# Binding the strands and proline-rich loop of YbeY

The surface covered here belongs to endoribonuclease YbeY from Chelativorans sp. It combines exposed strands, a neighbouring helix and a proline-rich loop, and the binder is a helical miniprotein of 86 residues. All structures and binding outcomes below are computational predictions, and none comes from an assay.

Target sequence: MVEGEASSPAFTIDYAVATGDWPAEDVLRGLVERAVTAAAARTDGPLQASLSVLFTDDAEMRALNARFRGKDKPTNVLSFPAPDSMVPPGTPRHFGDIALGYETVSREAKEEGKSFEHHLTHLVVHGFLHLAGHDHETEVEAEEMEQLEREILQSLAIGDPYA

Starting binder: MRRRSRRSSRESRKRRERVFRRFRAWARENGIDADFVEDIFDLFSGGLFNKRLAAWVEALMDAEDDEERDEILEEFEEFIEYLKNQ

The two are predicted to dock like this:
Amino acid sequence: MVEGEASSPAFTIDYAVATGDWPAEDVLRGLVERAVTAAAARTDGPLQASLSVLFTDDAEMRALNARFRGKDKPTNVLSFPAPDSMVPPGTPRHFGDIALGYETVSREAKEEGKSFEHHLTHLVVHGFLHLAGHDHETEVEAEEMEQLEREILQSLAIGDPYA
Amino acid sequence: MRRRSRRSSRESRKRRERVFRRFRAWARENGIDADFVEDIFDLFSGGLFNKRLAAWVEALMDAEDDEERDEILEEFEEFIEYLKNQ
């Protein structure tokens, strides 16, 4: 009998908590680990890889958004995939990098009536799905990605972010 | 006493900063293009790609000979160009 023991994805997550009034790092680690585990279980990604998450402020997000996306304004989350062909020899597989901006995330949670942690969890899931190759450029892509996000968040006991 | 998760993150940052200081000196002695080195430093200062950048820098400095070094450098330059075109 072939068990499913080899089917669970495992990510080594590197955290950088920079500027912003973020929760304590151990709270962020637990949140990200739950979000990534749930999202990875529902995506066709590597079984083992590293992932980096930067928790920072709007000033840094604005700089990243301007430099890499040509938009001189802050944003809530940015995702940077890591193609397999662009890692140093002998380096473990890297899935990509996610950056999150405190002020925008906090403001959105308040404006939308969501707990900060539920909103942050959704944004981590959203960023992870972008690293996994999902997109929302077309209506079909958006509906597929949103449905996947609902399913992942439901497994975490978090309500539909699109309701 | 106030050295829980905050100290762990600070230790990782200090380690990466030491790697980059060594890299600058090494790069000067090995004739690596100064503009390239400053591009790497600018990206490192942003904080996001530090794990990937440190891995590339370490691989480059650990190369066994000039042929391996030049091959790794070419791949590293392609990675930097990829980041700039996102």

Each trial changes the parent sequence, meaning the best binder so far. Changes are carried forward only where I say so, and residues are the binder's unless marked as the target's.

## The central loop and its flanking helices

Trial 1 makes F49I and K51E. F49, in the binder's central loop, rests against target F68, F80 and D97, while K51 in helix 3 grazes target T12, D14, S50 and S52. With these changes, the binder is predicted to end up binding worse. No reliable pose emerges. Losing the aromatic ring or placing an acid near target D14 could each be responsible.

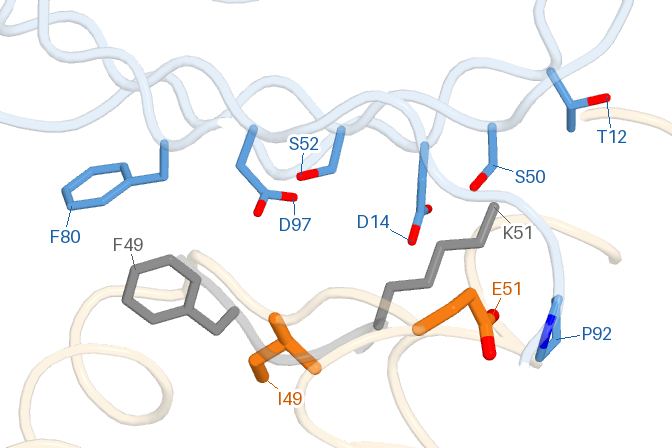
F49I and K51E near target D14, S50, F80 and D97, with old side chains gray, new ones orange and target residues blue. These views use one predicted model apiece and draw its polar contacts as dashes; a bond that most other predictions lack is treated as absent in the text.

Trial 2 pairs L43F with L48W. L43 in helix 2 contacts target R67 and F68, and loop residue L48 sits among target L54, L64, F80, D97 and A99. The binder with both is expected to underperform the parent sequence badly. It cannot be placed with confidence, but tryptophan is plausibly too large for the space around position 48.

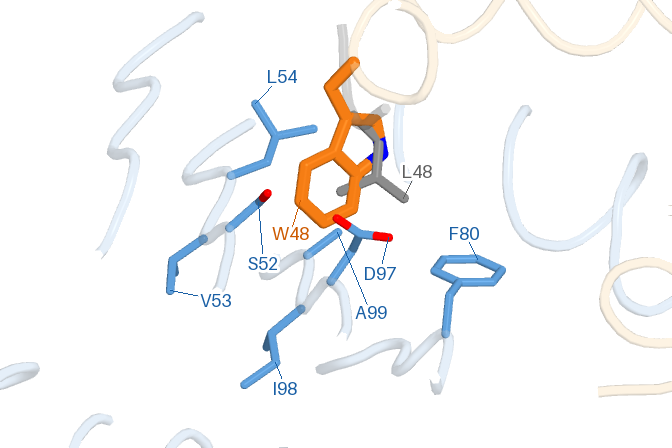
L48W among target L54, F80, D97 and A99.

Trial 3 changes the same leucine with L48V and adds R52P. R52 in helix 3 touches target A82 and H94 and forms a salt bridge with target D97. Predicted affinity afterwards stands above that of the parent sequence, so both changes are kept. V48 meets target L64, F68, F80 and D97, while P52 retains only target H94. F49 trades its packing against target D97 for a backbone hydrogen bond to it. Smaller, more constrained residues may seat the loop better, though neither change is tested alone.

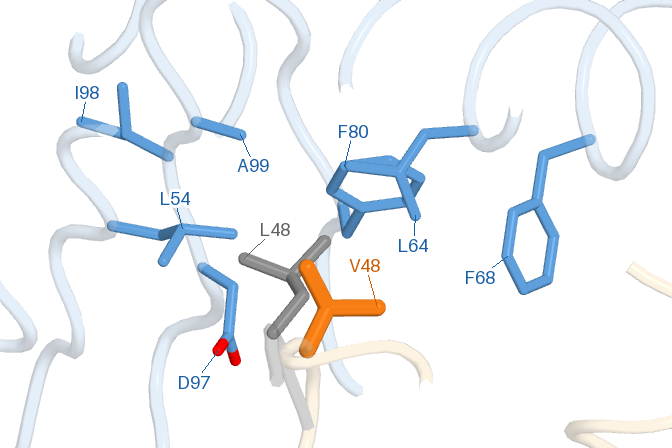
L48V with target L64, F68, F80 and D97.

Trial 4 combines L43D and Y82M. L43 now just brushes target R67. Y82 in helix 4 lies against target P83 and M86 and hydrogen-bonds to the backbone of target P81. As for this pair, the binder ends up with far worse computed binding. There is no trustworthy pose to inspect. Removing the ring may cost packing, and aspartate may destabilize helix 2.

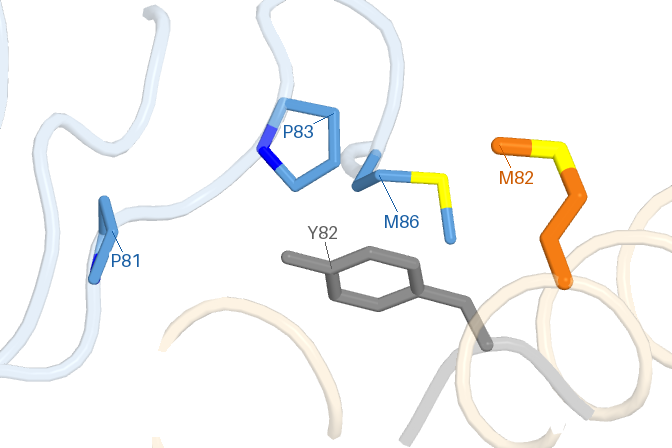
Y82M laid onto the earlier pose, beside target P81, P83 and M86.

Trial 5 replaces that tyrosine through Y82W and adds G46L in helix 2, where glycine lightly touches target E60 and L64. The resulting binder is predicted to outbind the parent sequence and takes its place. L46 reaches target F68, while W82 keeps target P83 and M86 without the hydrogen bond. F49 gains target P81, and K84 gains a backbone hydrogen bond with target R67. Added nonpolar surface at either site probably helps.

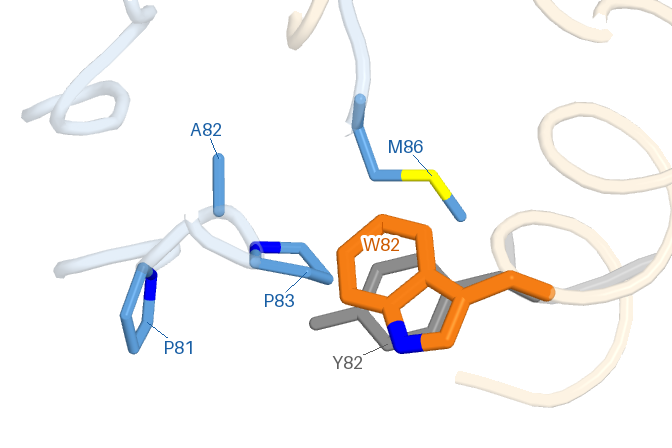
Y82W beside target P81, A82, P83 and M86.

Trial 6 makes G47S and F79M. Loop residue G47 skims target L54 and D97, and F79 in helix 4 leans on target M86. Modelled affinity stands far below that of the parent sequence. S47 contacts target L54 and hydrogen-bonds to target E60, and M79 still reaches target M86, but F49 loses target P81 and A82. The loop may need glycine's flexibility, or position 79 its ring.

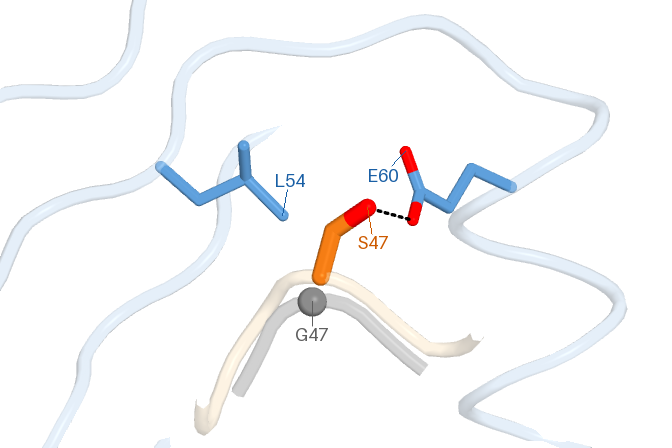
G47S next to target L54 and E60.

## The proline-rich loop and the rim

Trial 7 tries A55I and E75R. A55 in helix 3 sits against target P88, and E75 in helix 4 grazes target P89. With these, the binder is expected to end up binding about as well as before. I55 adds target T91, R75 makes no lasting contact, and F49 loses target P81. Small gains and losses may cancel.

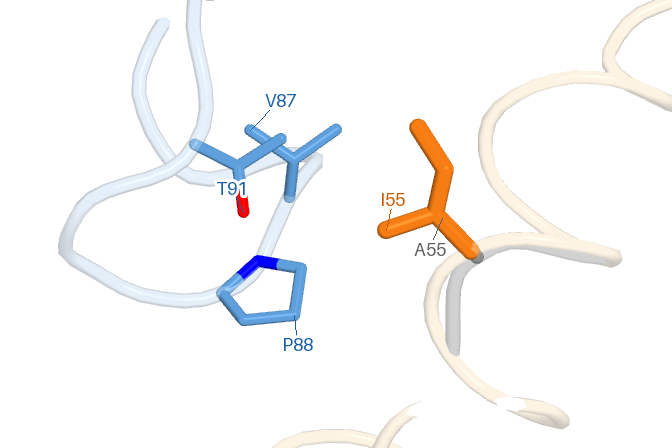
A55I by target V87, P88 and T91.

Trial 8 changes the same alanine with A55D, alongside S8T in the N-terminal tail, where serine brushes target E25 and R29. This binder is predicted to outbind the parent sequence, and both changes carry forward. T8 and D55 touch the same residues as their predecessors, while K51 loses target S50 and its salt bridge with target D14. The contacts do not explain the gain.

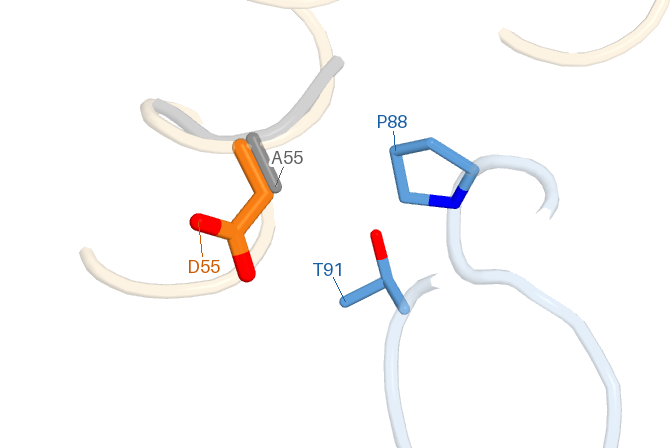
A55D by target P88 and T91.

Trial 9 makes R16N and D55L. R16 in helix 1 forms a salt bridge with target D14, and D55 rests on target P88. Computed affinity afterwards stands far below that of the parent sequence. N16 has no stable partner, although L55 spreads over target V87, P88 and T91 and K51 regains target D14. Losing the arginine's bridge is a plausible cause, but removing D55 may matter too.

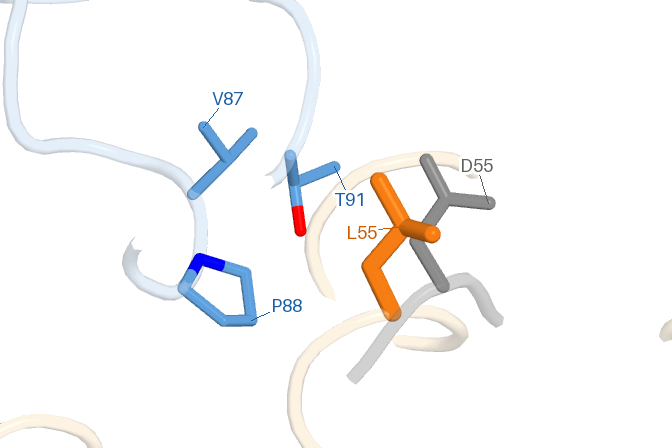
D55L with target V87, P88 and T91.

Trial 10 introduces D42E in helix 2 and D62E in helix 3, where neither aspartate steadily touches the target. As for these changes, the binder ends up with about the same predicted binding. Neither glutamate finds a partner, and preserving charge away from the interface presumably alters little.

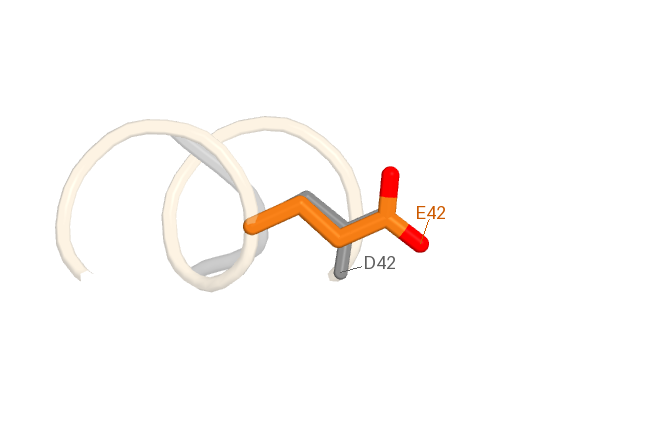
D42E, with no target residue near enough to draw.

Trial 11 combines L43F and E75G, at residues that only skim target R67 and P89, respectively. The binder with both matches the parent sequence in the prediction. F43 still grazes target R67, and G75 makes no steady contact. Both positions look peripheral. This also points toward L48W as the problem in trial 2, although the parent sequence differs.

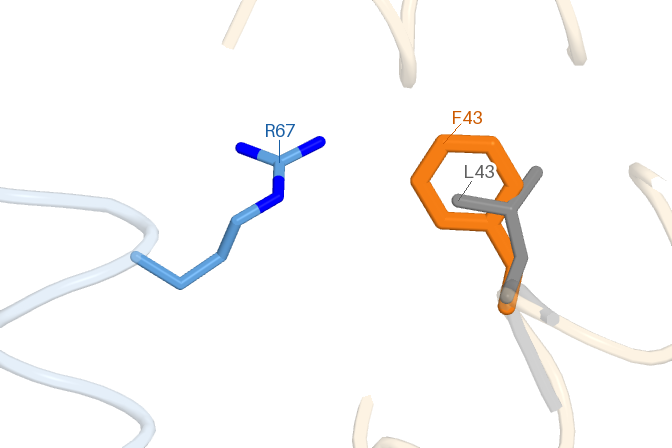
L43F near target R67.

Trial 12 places R4Y in the tail and S12L in helix 1, replacing residues with no lasting target contact. Expected affinity stands below that of the parent sequence. Y4 brushes target W22 through E25, and L12 brushes target V17 and A18. The pose shifts, R7 and S9 lose backbone hydrogen bonds to target R29 and E25, and S9 leaves target Y15. The added bulk seems to trade established contacts for glancing ones.

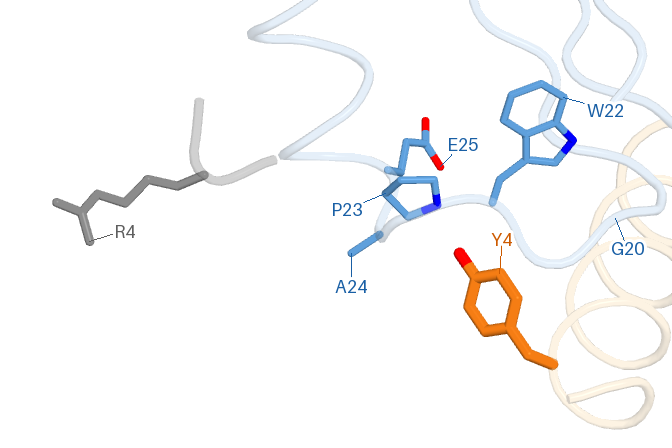
R4Y near target W22, P23, A24 and E25, with the old binder laid onto the new pose.

## Around the target's phenylalanines and methionine

Trial 13 repeats D42E, away from the target, with Q86L at the C-terminus, where glutamine contacts target F68. Here the binder is predicted to end up binding about as well as before. L86 touches target F68 and F80. F49 exchanges target P81 for target H94, G96 and D97, while V48 loses target F68. Packing appears to be redistributed without a net benefit.

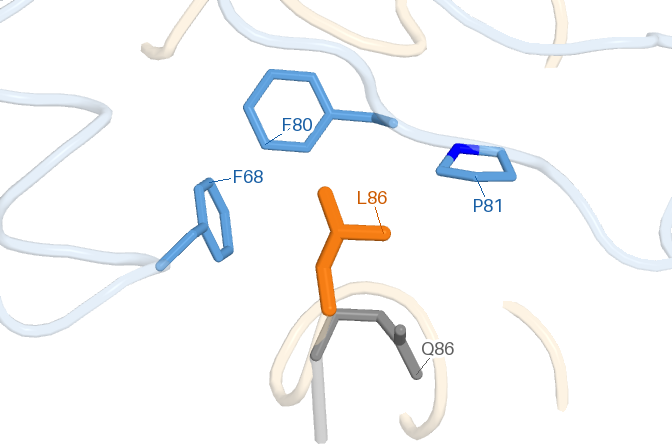
Q86L beside target F68, F80 and P81.

Trial 14 makes D55L and W56Y in helix 3. D55 touches target P88, while W56 covers target M86, V87 and P88 and hydrogen-bonds to the backbone of target M86. The binder with this pair is computed to underperform the parent sequence by a wide margin. L55 stays on target P88, and Y56 keeps the same neighbours but bonds to the backbone of target V87. R7 and S9 lose the same contacts as in trial 12. The smaller ring may fit less well, but D55L also features in trial 9's large drop, so W56Y cannot be singled out.

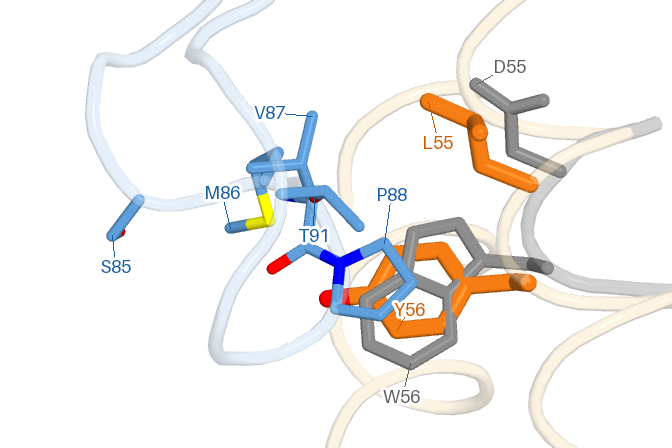
W56Y and D55L along target M86, V87, P88 and T91.

Trial 15 combines T8Q and V48K. T8 grazes target E25 and R29, and V48 nestles among target L64, F68, F80 and D97. Predicted affinity stands far below that of the parent sequence. K48 keeps only the two phenylalanines and forms no salt bridge with target D97. Q8 has no steady partner, and R7 and S9 again lose their backbone bonds. Putting a long, charged side chain in a largely nonpolar site is probably costly, and the tail may contribute.

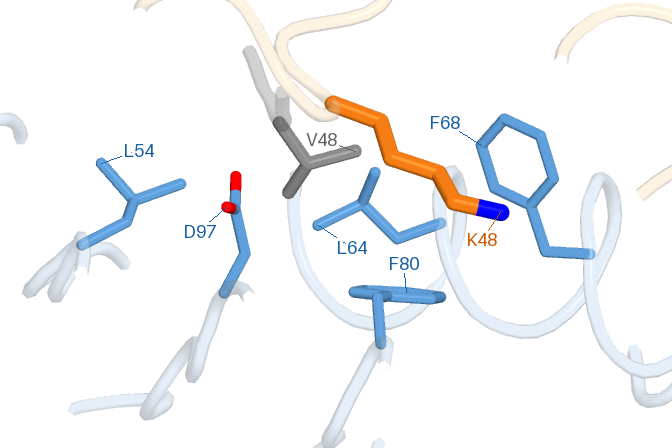
V48K among target L54, L64, F68, F80 and D97.

Trial 16 makes E78L and F79G in helix 4. E78 skims target M86, and F79 presses against it. With these changes, the binder ends up binding far worse in the model. L78 loses contact and G79 hardly reaches the methionine, although P52 and L83 now touch it. Glycine likely removes packing and weakens the helix. Together with trial 6, this suggests that the ring at 79 matters.

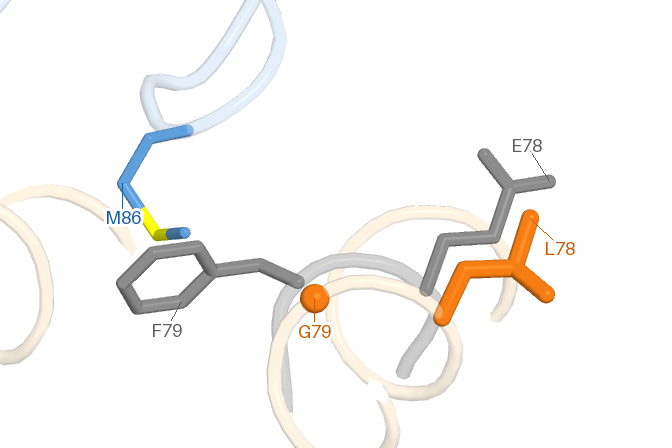
F79G and E78L next to target M86.

## The N-terminal tail

Trial 17 introduces M1W and R6W. M1 has no steady contact, while R6 forms a salt bridge with target E33 and lies near the like-charged target R29. This binder is expected to underperform the parent sequence. W1 finds no partner, W6 lies across target I13, Y15, R29, V32 and E33, and R7 loses its backbone bond to target R29. The broader packing apparently fails to repay the lost polar interactions.

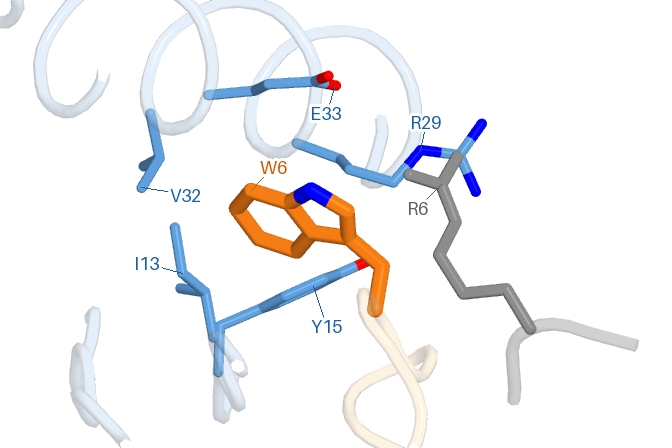
R6W near target Y15, R29 and E33, with the old binder laid onto the new pose.

Trial 18 reverses that arginine's charge with R6E and adds W82Y, where tryptophan contacts target P83 and M86. Computed affinity stands below that of the parent sequence. E6 pairs with target R29 but now sits near the like charge of target E33, and Y82 keeps only target P83. Either the exchanged charge pairing or the lost methionine contact could explain the decline.

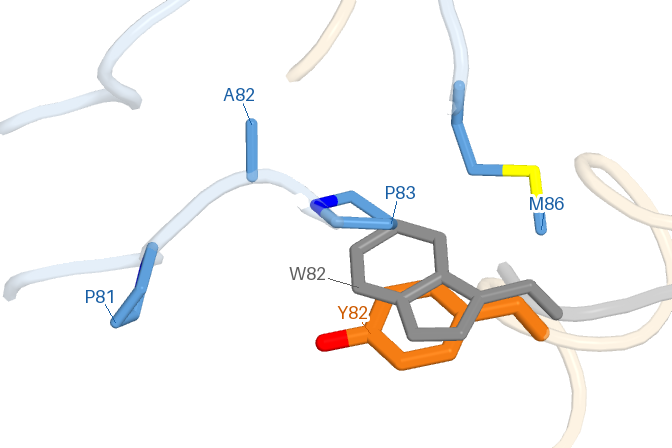
W82Y beside target P81, A82, P83 and M86.

## What this surface wants from a binder

The best design comes from trial 8 and carries S8T, G46L, L48V, R52P, A55D and Y82W. It is predicted to bind far better than the starting binder, with a confidently modelled interface.

Final binder: MRRRSRRTSRESRKRRERVFRRFRAWARENGIDADFVEDIFDLFSLGVFNKPLADWVEALMDAEDDEERDEILEEFEEFIEWLKNQ

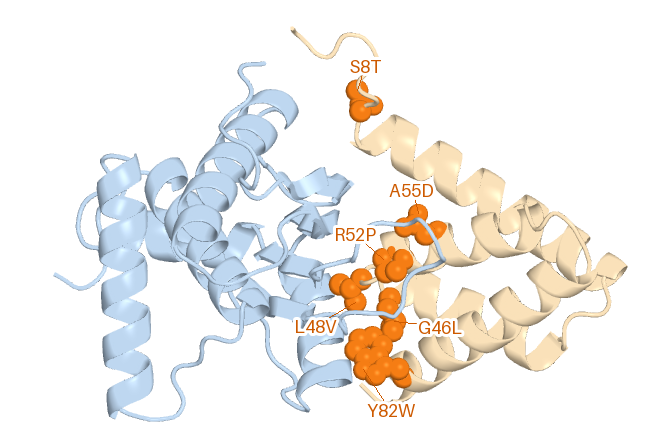
The whole final complex, with the target pale blue, the binder pale orange and side chains that differ from the start as orange spheres.

Because the changes come in pairs, preferences at single positions are inferences. At the centre, the predictions favor a compact nonpolar residue at 48 among target L64, F68 and F80. Around it they favor leucine at 46 against target F68, glycine at 47, phenylalanine at 49 with a backbone bond to target D97, and proline at 52 against target H94.

Along the target's P83 to P88 stretch, they favor large aromatics, with W56, F79 and W82 all meeting target M86. Aspartate at 55 and threonine at 8 are favored as a pair, for unclear reasons. At the polar edge, the preferred arrangement has R16 paired with target D14, R3 and R6 paired with target E33, and R7 and S9 hydrogen-bonded to target R29 and E25.

The predictions argue against bulk or charge at 48, smaller replacements for the aromatics, leucine at 55, and large hydrophobic residues that disturb the N-terminal polar contacts.